A tyrosine on a strand, with arginine- and proline-bearing loops nearby, was the landmark of the site on this target, a bacterial CENP-V/GFA domain-containing protein. The binder was a nanobody. All structures and outcomes described here were predicted by computation, and none was checked by experiment.

Target sequence: MLAATCHCKAVHIEVDAPPAAFNACQCSICRRYGALWAYYRPDEVRIAGETEFYCWGDRTLEFHRCRQCGCVTHWAPTDRTETRMAVNGRLFDPADVATVPVRGSPGPA

Starting nanobody: QLQLVESGGGLVQAGGSMRLSCAASRNIRDFLVGWHRQAPGKQRELVAKIFLKHIDYADSVKGRFTISRDNTKNTVYLQMNSLKVEDTAVYYCAAFDFYEVEEYWGQGTQVTVSS

Computed backbone of the complex, before any changes:
């Protein structure tokens, strides 16, 4: 059980466990956000609070941010049958994730 | 722990078509899978990627190349139509496991487009 919040604390995220690693993804959108992705199954994550999202192209992924402070919180697929989502690991207290390695994603992006 | 094997490359005339295959040693349904290419003297570049239902292409190949997958065969394909000499490169399959945050690469297959 691990919790995270956006800066203004309006959005709360709870995950069942720390991730095996964070992905510092270098794809076009992710490098602009500076996000540090922790990947989960949707049933491993609980999110409360108001977000808005950005969705483009084939409109298969929603990139969410806190409606108040703008922190990028998570991405989720538009199709609810998909098995992966991601939480922005920058929202965790650094002490809670100190042992989680950070890896880059230079290949498939 | 995951092996990727590309096949289907070779010599083709400009305007022609070719299909590349990337066979995985196990289920890659939840992986991000991409085709990359590296032409002589150039940096490796992403050509196409597929993750869940999300598909994206490099601008230089949009409308000519199609990525697809067959999860029952653990295989991802790249259909290349209307080939141009500038498509000449070694094509690599890569797969990314989001859960373990691990990436895997194949050995590459040469595609040569002659005019």
């Amino acid at each position: 059980m691990l919790a995270a919040t956006c800066h203004c604390k309006a959005v709360h995220i709870e995950v069942d466990a720390p991730p095996a690693a964070f992905n510092a993804c270098q794809c076009s959108i992710c490098r602009r956000y500076g996000a540090l992705w922790a990947y989960y199954r949707p049933d491993e994550v609980r999110i409360a609070g108001e977000t808005e999202f950005y969705c483009w192209g084939d409109r298969t992924l929603e990139f969410h941010r806190c409606r108040q402070c703008g922190c990028v919180t998570h991405w989720a697929p538009t199709d609810r049958t998909e098995t992966r989502m991601a939480v922005n690991g920058r929202l965790f207290d650094p002490a809670d994730v100190a042992t989680v390695p950070v890896r880059g994603s230079p290949g498939p992006a | 722990q995951l092996q990727l094997v590309e096949s289907g490359g070779g010599l083709v005339q400009a305007g022609g078509s070719m299909r590349l295959s990337c066979a995985a040693s196990r289920n890659i349904r939840d992986f991000l899978v991409g085709w990359h290419r590296q032409a002589p003297g150039k940096q490796r570049e992403l050509v196409a990627k597929i993750f869940l239902k999300h598909i994206d292409y490099a601008d230089s190949v949009k409308g000519r190349f199609t990525i697809s997958r067959d999860n029952t065969k653990n295989t991802v394909y790249l259909q290349m139509n209307s080939l141009k000499v500038e498509d000449t490169a070694v094509y690599y399959c890569a797969a990314f496991d989001f859960y373990e945050v691990e990436e895997y690469w194949g050995q590459g297959t040469q595609v040569t487009v002659s005019s």

Residues are numbered sequentially along each chain, not by an antibody scheme. Each candidate carried substitutions in the nanobody and was compared with the incumbent, the best design up to that point.

The first candidate changed Ile55 to Gln in CDR2 and Phe96 to Tyr in CDR3. The starting nanobody could not be placed reliably on the target, so neither old residue had known partners. The pair came out behind in the prediction, with no dependable contacts to explain why.

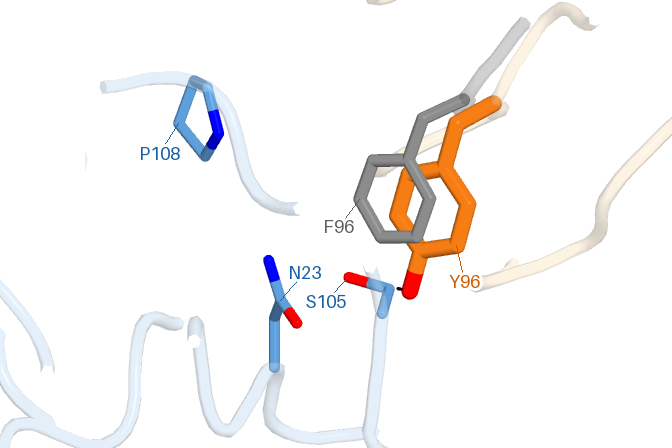
Phe96 to Tyr near target Asn23, Ser105 and Pro108, with the old side chain gray, the new one orange and target residues blue. Dashes in these pictures mark polar contacts in a single prediction; the text counts only contacts that most of the models share.

Leu32 to Tyr, in CDR1, replaced another residue with undefined contacts. It underperformed the start in silico, and its placement remained too uncertain to interpret.

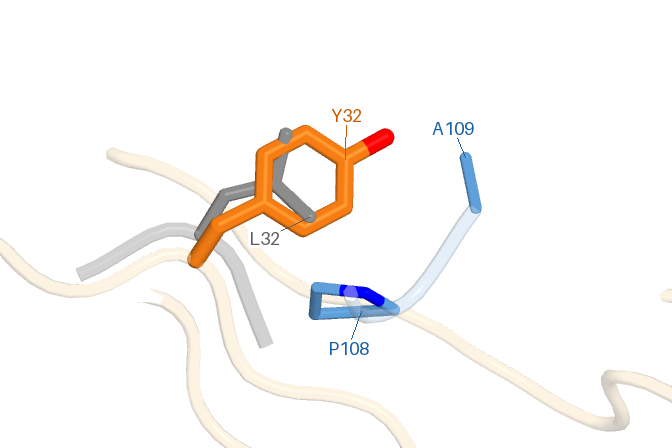
Leu32 to Tyr beside target Pro108 and Ala109.

Asp30 to Ile in CDR1 was combined with Leu52 to Phe and Lys53 to Arg in CDR2, again without known partners. This candidate was predicted to bind more weakly, and no credible pose offered a reason.

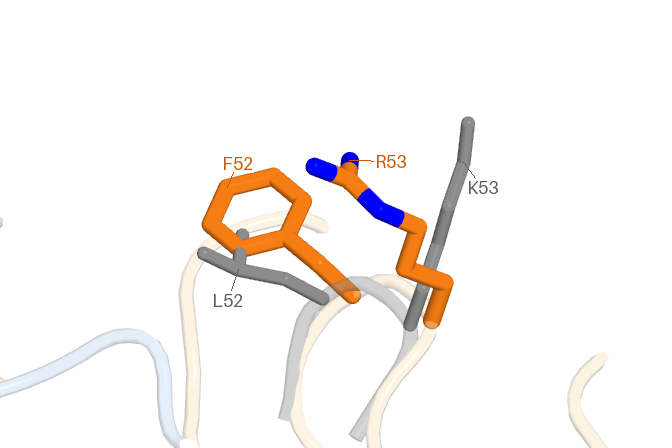
Lys53 to Arg and Leu52 to Phe, with the old binder laid onto the new pose.

Arg29 to Gly, Phe31 to Glu and Leu32 to Tyr altered CDR1 of the still unplaced starting design. The trio came out ahead in the prediction and became the incumbent. A defined pose emerged, in which Glu31 formed a salt bridge with target Arg84 and a hydrogen bond to target Thr83, while Tyr32 rested on target Pro108. An acid facing arginine was a plausible source of the gain, especially as Tyr32 alone had not helped, but neither Glu31 nor Gly29 was tried separately.

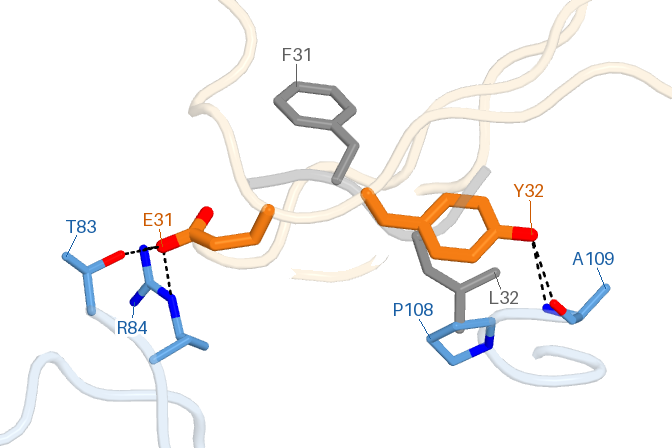
Leu32 to Tyr and Phe31 to Glu with target Thr83, Arg84, Pro108 and Ala109.

Phe98 to Gln replaced a CDR3 ring that lay against target Tyr39 and Arg84. The substitution was predicted to destabilize the complex. The pose became uncertain, probably because a flexible amide could not supply the flat surface that tyrosine and arginine side chains pack against.

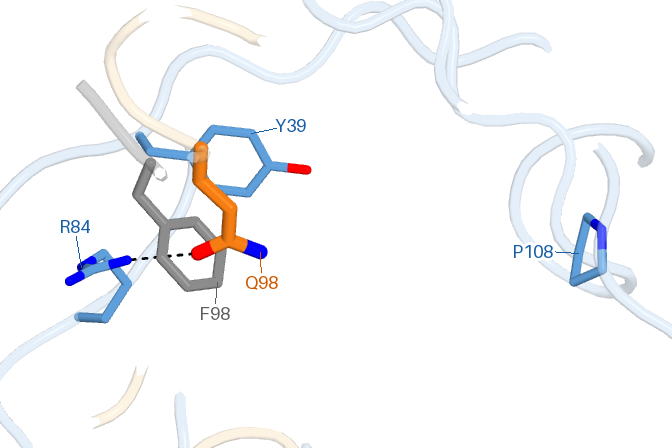
Phe98 to Gln with target Tyr39, Arg84 and Pro108.

Asp30 to Leu changed a CDR1 residue that had no lasting contact with the target. It was predicted to be helpful and was carried forward. Leu30 found no steady partner either, but binder His54 gained packing and a hydrogen bond with target Thr60, while binder Glu100 lost its salt bridge to target Arg103. The benefit was presumably indirect, perhaps through loop shape or overall charge.

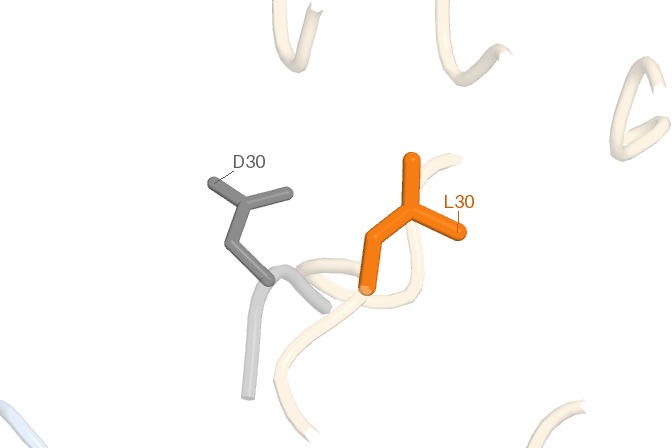
Asp30 to Leu in the nanobody.

Tyr32 to Val came with Ala95 to Phe in CDR3. The tyrosine had packed against target Pro108 and Ala109, and the alanine had just grazed Pro108. The candidate finished about level in the prediction, so the incumbent stayed. Neither new residue held a contact, but binder His54 moved its hydrogen bond to target Asp58, and binder Glu100 regained target Arg103. These shifts may have offset the lost packing.

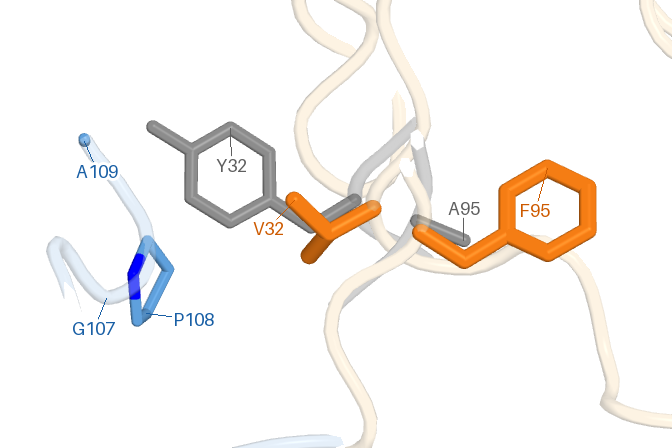
Tyr32 to Val and Ala95 to Phe with target Gly107, Pro108 and Ala109.

Lys53 to Pro, Phe98 to Tyr and Glu102 to Arg spanned CDR2 and CDR3. Lys53 had made a salt bridge to target Asp79 and hydrogen bonds to Thr81 and the Glu82 backbone. Phe98 had lain on target Tyr39 and Arg84, and Glu102 had paired with target Arg103. The combination fell far behind in the prediction and lost its defined pose. Proline may have distorted CDR2, and the new arginine may have repelled the target's, but the effects could not be separated.

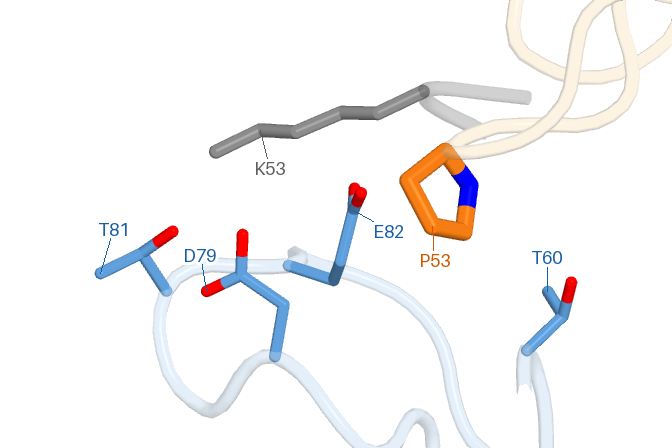
Lys53 to Pro, laid onto the earlier pose, with target Thr60, Asp79, Thr81 and Glu82.

Lys53 to Asn changed only the residue that reached target Asp79, Thr81 and Glu82. Weaker binding was predicted. Asparagine kept the backbone bond with Glu82 and hydrogen-bonded to Asp79, but the salt bridge and the Thr81 bond disappeared, as did the bond from binder His54 to target Thr60. A short, neutral side chain seemed less suited to this acidic loop.

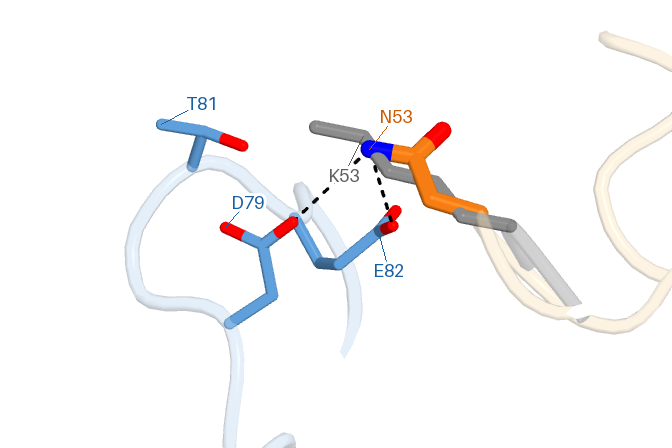
Lys53 to Asn with target Asp79, Thr81 and Glu82.

In CDR3, Ala94 to Phe accompanied Val101 to Glu. Ala94 had touched target Pro108, while Val101 had nestled among target Ala21, Asn23, Tyr39 and Arg103. Together they were predicted to be very harmful, and the nanobody could no longer be placed with confidence. Crowding at the proline, burial of a charge in valine's place, or both could have been responsible.

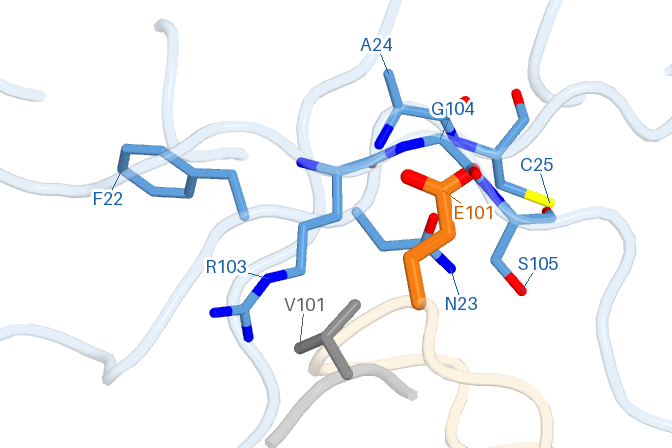
Val101 to Glu, laid onto the earlier pose, with target residues including Phe22, Asn23, Arg103 and Ser105.

Glu31 to Leu and Tyr32 to Leu replaced the CDR1 partners of target Thr83 and Arg84, and of target Pro108 and Ala109, respectively. This candidate underperformed badly in silico and had no reliable pose. Since valine had been tolerated at position 32 in another combination, losing the acid was the likelier cause.

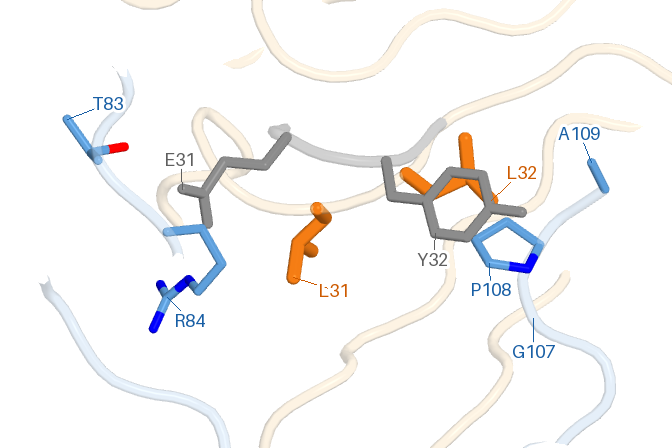
Tyr32 to Leu and Glu31 to Leu, laid onto the earlier pose, with target Thr83, Arg84 and Gly107 through Ala109.

Phe96 to Tyr, this time alone, added a hydroxyl to a ring seated against target Tyr39, Gly107 and Pro108. It was predicted to destabilize the complex severely. No trustworthy pose remained, suggesting that this spot lacked either room or a hydrogen-bond partner for the hydroxyl.

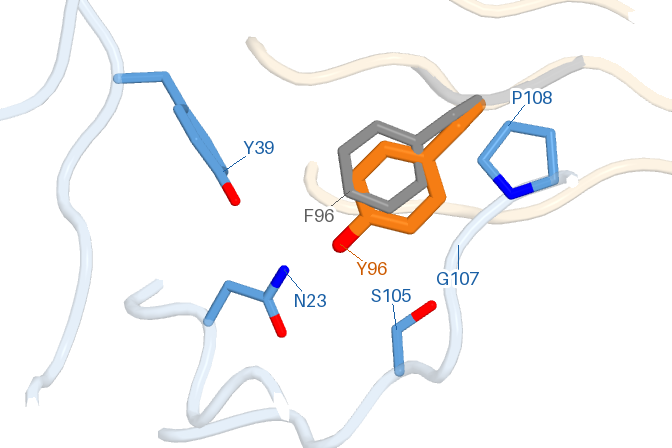
Phe96 to Tyr, laid onto the earlier pose, with target Asn23, Tyr39, Ser105, Gly107 and Pro108.

Glu31 to Asp and Lys53 to Thr shortened the residues that formed salt bridges with target Arg84 and Asp79, respectively. The candidate was predicted to bind far more weakly, and its placement was unresolved. Aspartate kept the charge but may have lacked the reach, although the loss of lysine could also have accounted for the decline.

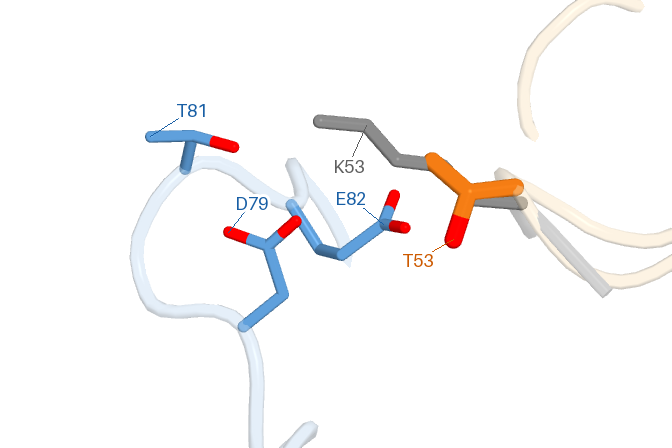
Lys53 to Thr, laid onto the earlier pose, with target Asp79, Thr81 and Glu82.

Phe98 to Tyr, on its own, modified the ring lying on target Tyr39 and Arg84. It was predicted to be harmless but no better, leaving the incumbent in place. Tyrosine kept both contacts, with some rearrangement around CDR2 and binder Phe96. Set beside the glutamine result, this suggested that position 98 needed a ring and could accommodate a hydroxyl.

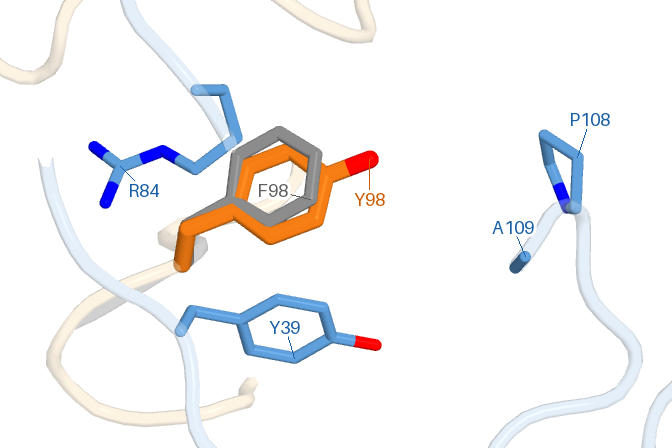
Phe98 to Tyr with target Tyr39, Arg84, Pro108 and Ala109.

Phe96 to Met, Tyr99 to Trp and Glu103 to Met all fell in CDR3. Phe96 had contacted target Tyr39, Gly107 and Pro108, Tyr99 had met target Ala20, and binder Glu103 had leaned on target Gly107. The prediction was essentially unchanged, and the incumbent was retained. The pose shifted, however: Trp99 lay against target Tyr39, Tyr40, Arg41 and Arg84, Met103 reached target Ser105 and Pro106, and Met96 made only glancing contact. The new packing may have balanced losses elsewhere, including the bond from binder Glu31 to target Thr83.

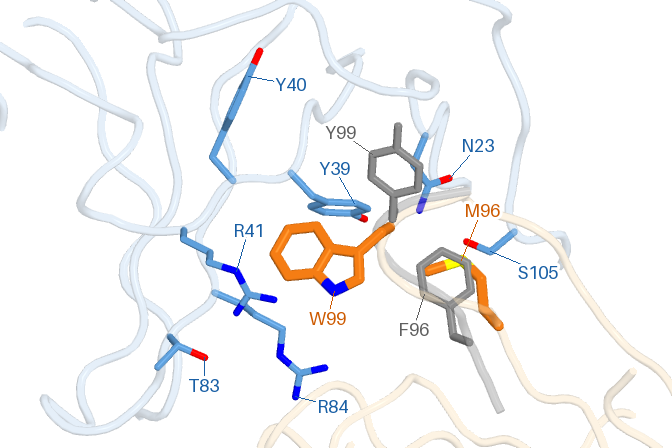
Tyr99 to Trp and Phe96 to Met with target residues including Asn23, Tyr39, Tyr40, Arg41 and Arg84.

Val33 to Ala in CDR1 was paired with Glu102 to Asp in CDR3. The valine had no persistent target contact, whereas the glutamate had formed a salt bridge with target Arg103. This candidate outperformed the incumbent by a wide margin in silico and replaced it. Ala33 had no steady partner, and Asp102 merely brushed target Ser105. In CDR2, Leu52 gained target Thr60 and His54 gained target Asp58, while Lys53 traded target Asp79, Thr81 and Glu82 for Thr60, Thr78 and the Arg59 backbone. The new residues' own contacts did not explain the gain, which may have come from CDR2 settling differently.

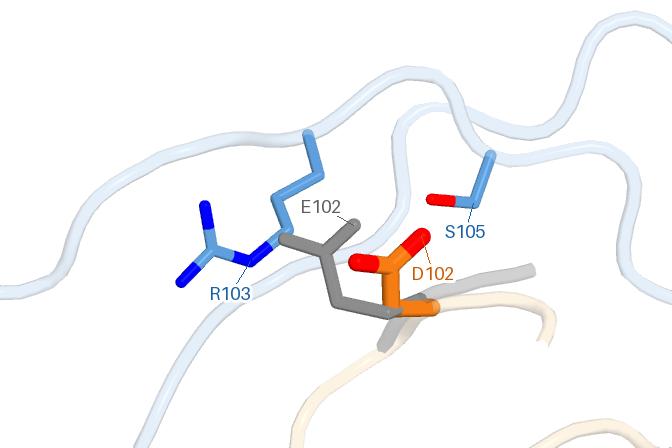
Glu102 to Asp with target Arg103 and Ser105.

That candidate was the best overall and stood far ahead of the start in the prediction, although its modelled interface was only moderately confident. It carried Arg29 to Gly, Asp30 to Leu, Phe31 to Glu, Leu32 to Tyr, Val33 to Ala and Glu102 to Asp.

Final nanobody: QLQLVESGGGLVQAGGSMRLSCAASRNIGLEYAGWHRQAPGKQRELVAKIFLKHIDYADSVKGRFTISRDNTKNTVYLQMNSLKVEDTAVYYCAAFDFYEVDEYWGQGTQVTVSS

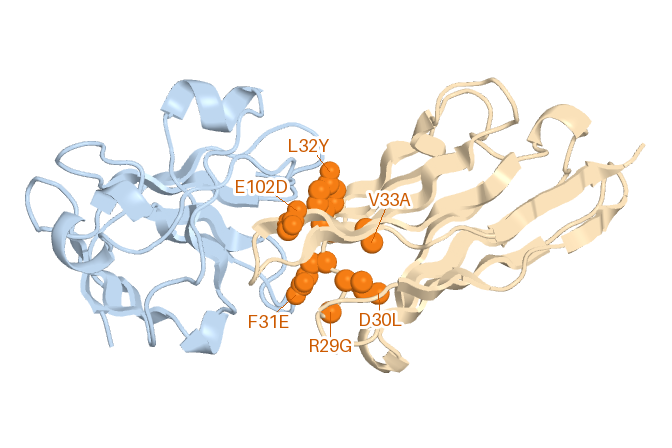
The final complex, with the target pale blue, the binder pale orange and side chains that differ from the start as orange spheres.

The predictions favored a binder that covered target Tyr39 and Pro108 with nonpolar CDR3 side chains: phenylalanine at 96, phenylalanine or tyrosine at 98, and probably a compact residue such as valine at 101. Around that core they favored glutamate at binder position 31, facing target Arg41, Thr83 and Arg84, and lysine at 53, although its partners varied. Binder Phe51 packed against target Leu61 and Trp75, His54 bonded to target Asp58, and framework Arg69 paired with target Glu82, but none of these was varied. Away from steady contact, the predictions preferred leucine to aspartate at 30, and favored Ala33 when paired with Asp102. They argued against tyrosine at 96, glutamine at 98 and asparagine at 53. With less certainty, because the substitutions came in groups, they also disfavored replacing Glu31, adding bulk at 94, and placing proline or threonine at 53, an acid at 101 or arginine at 102.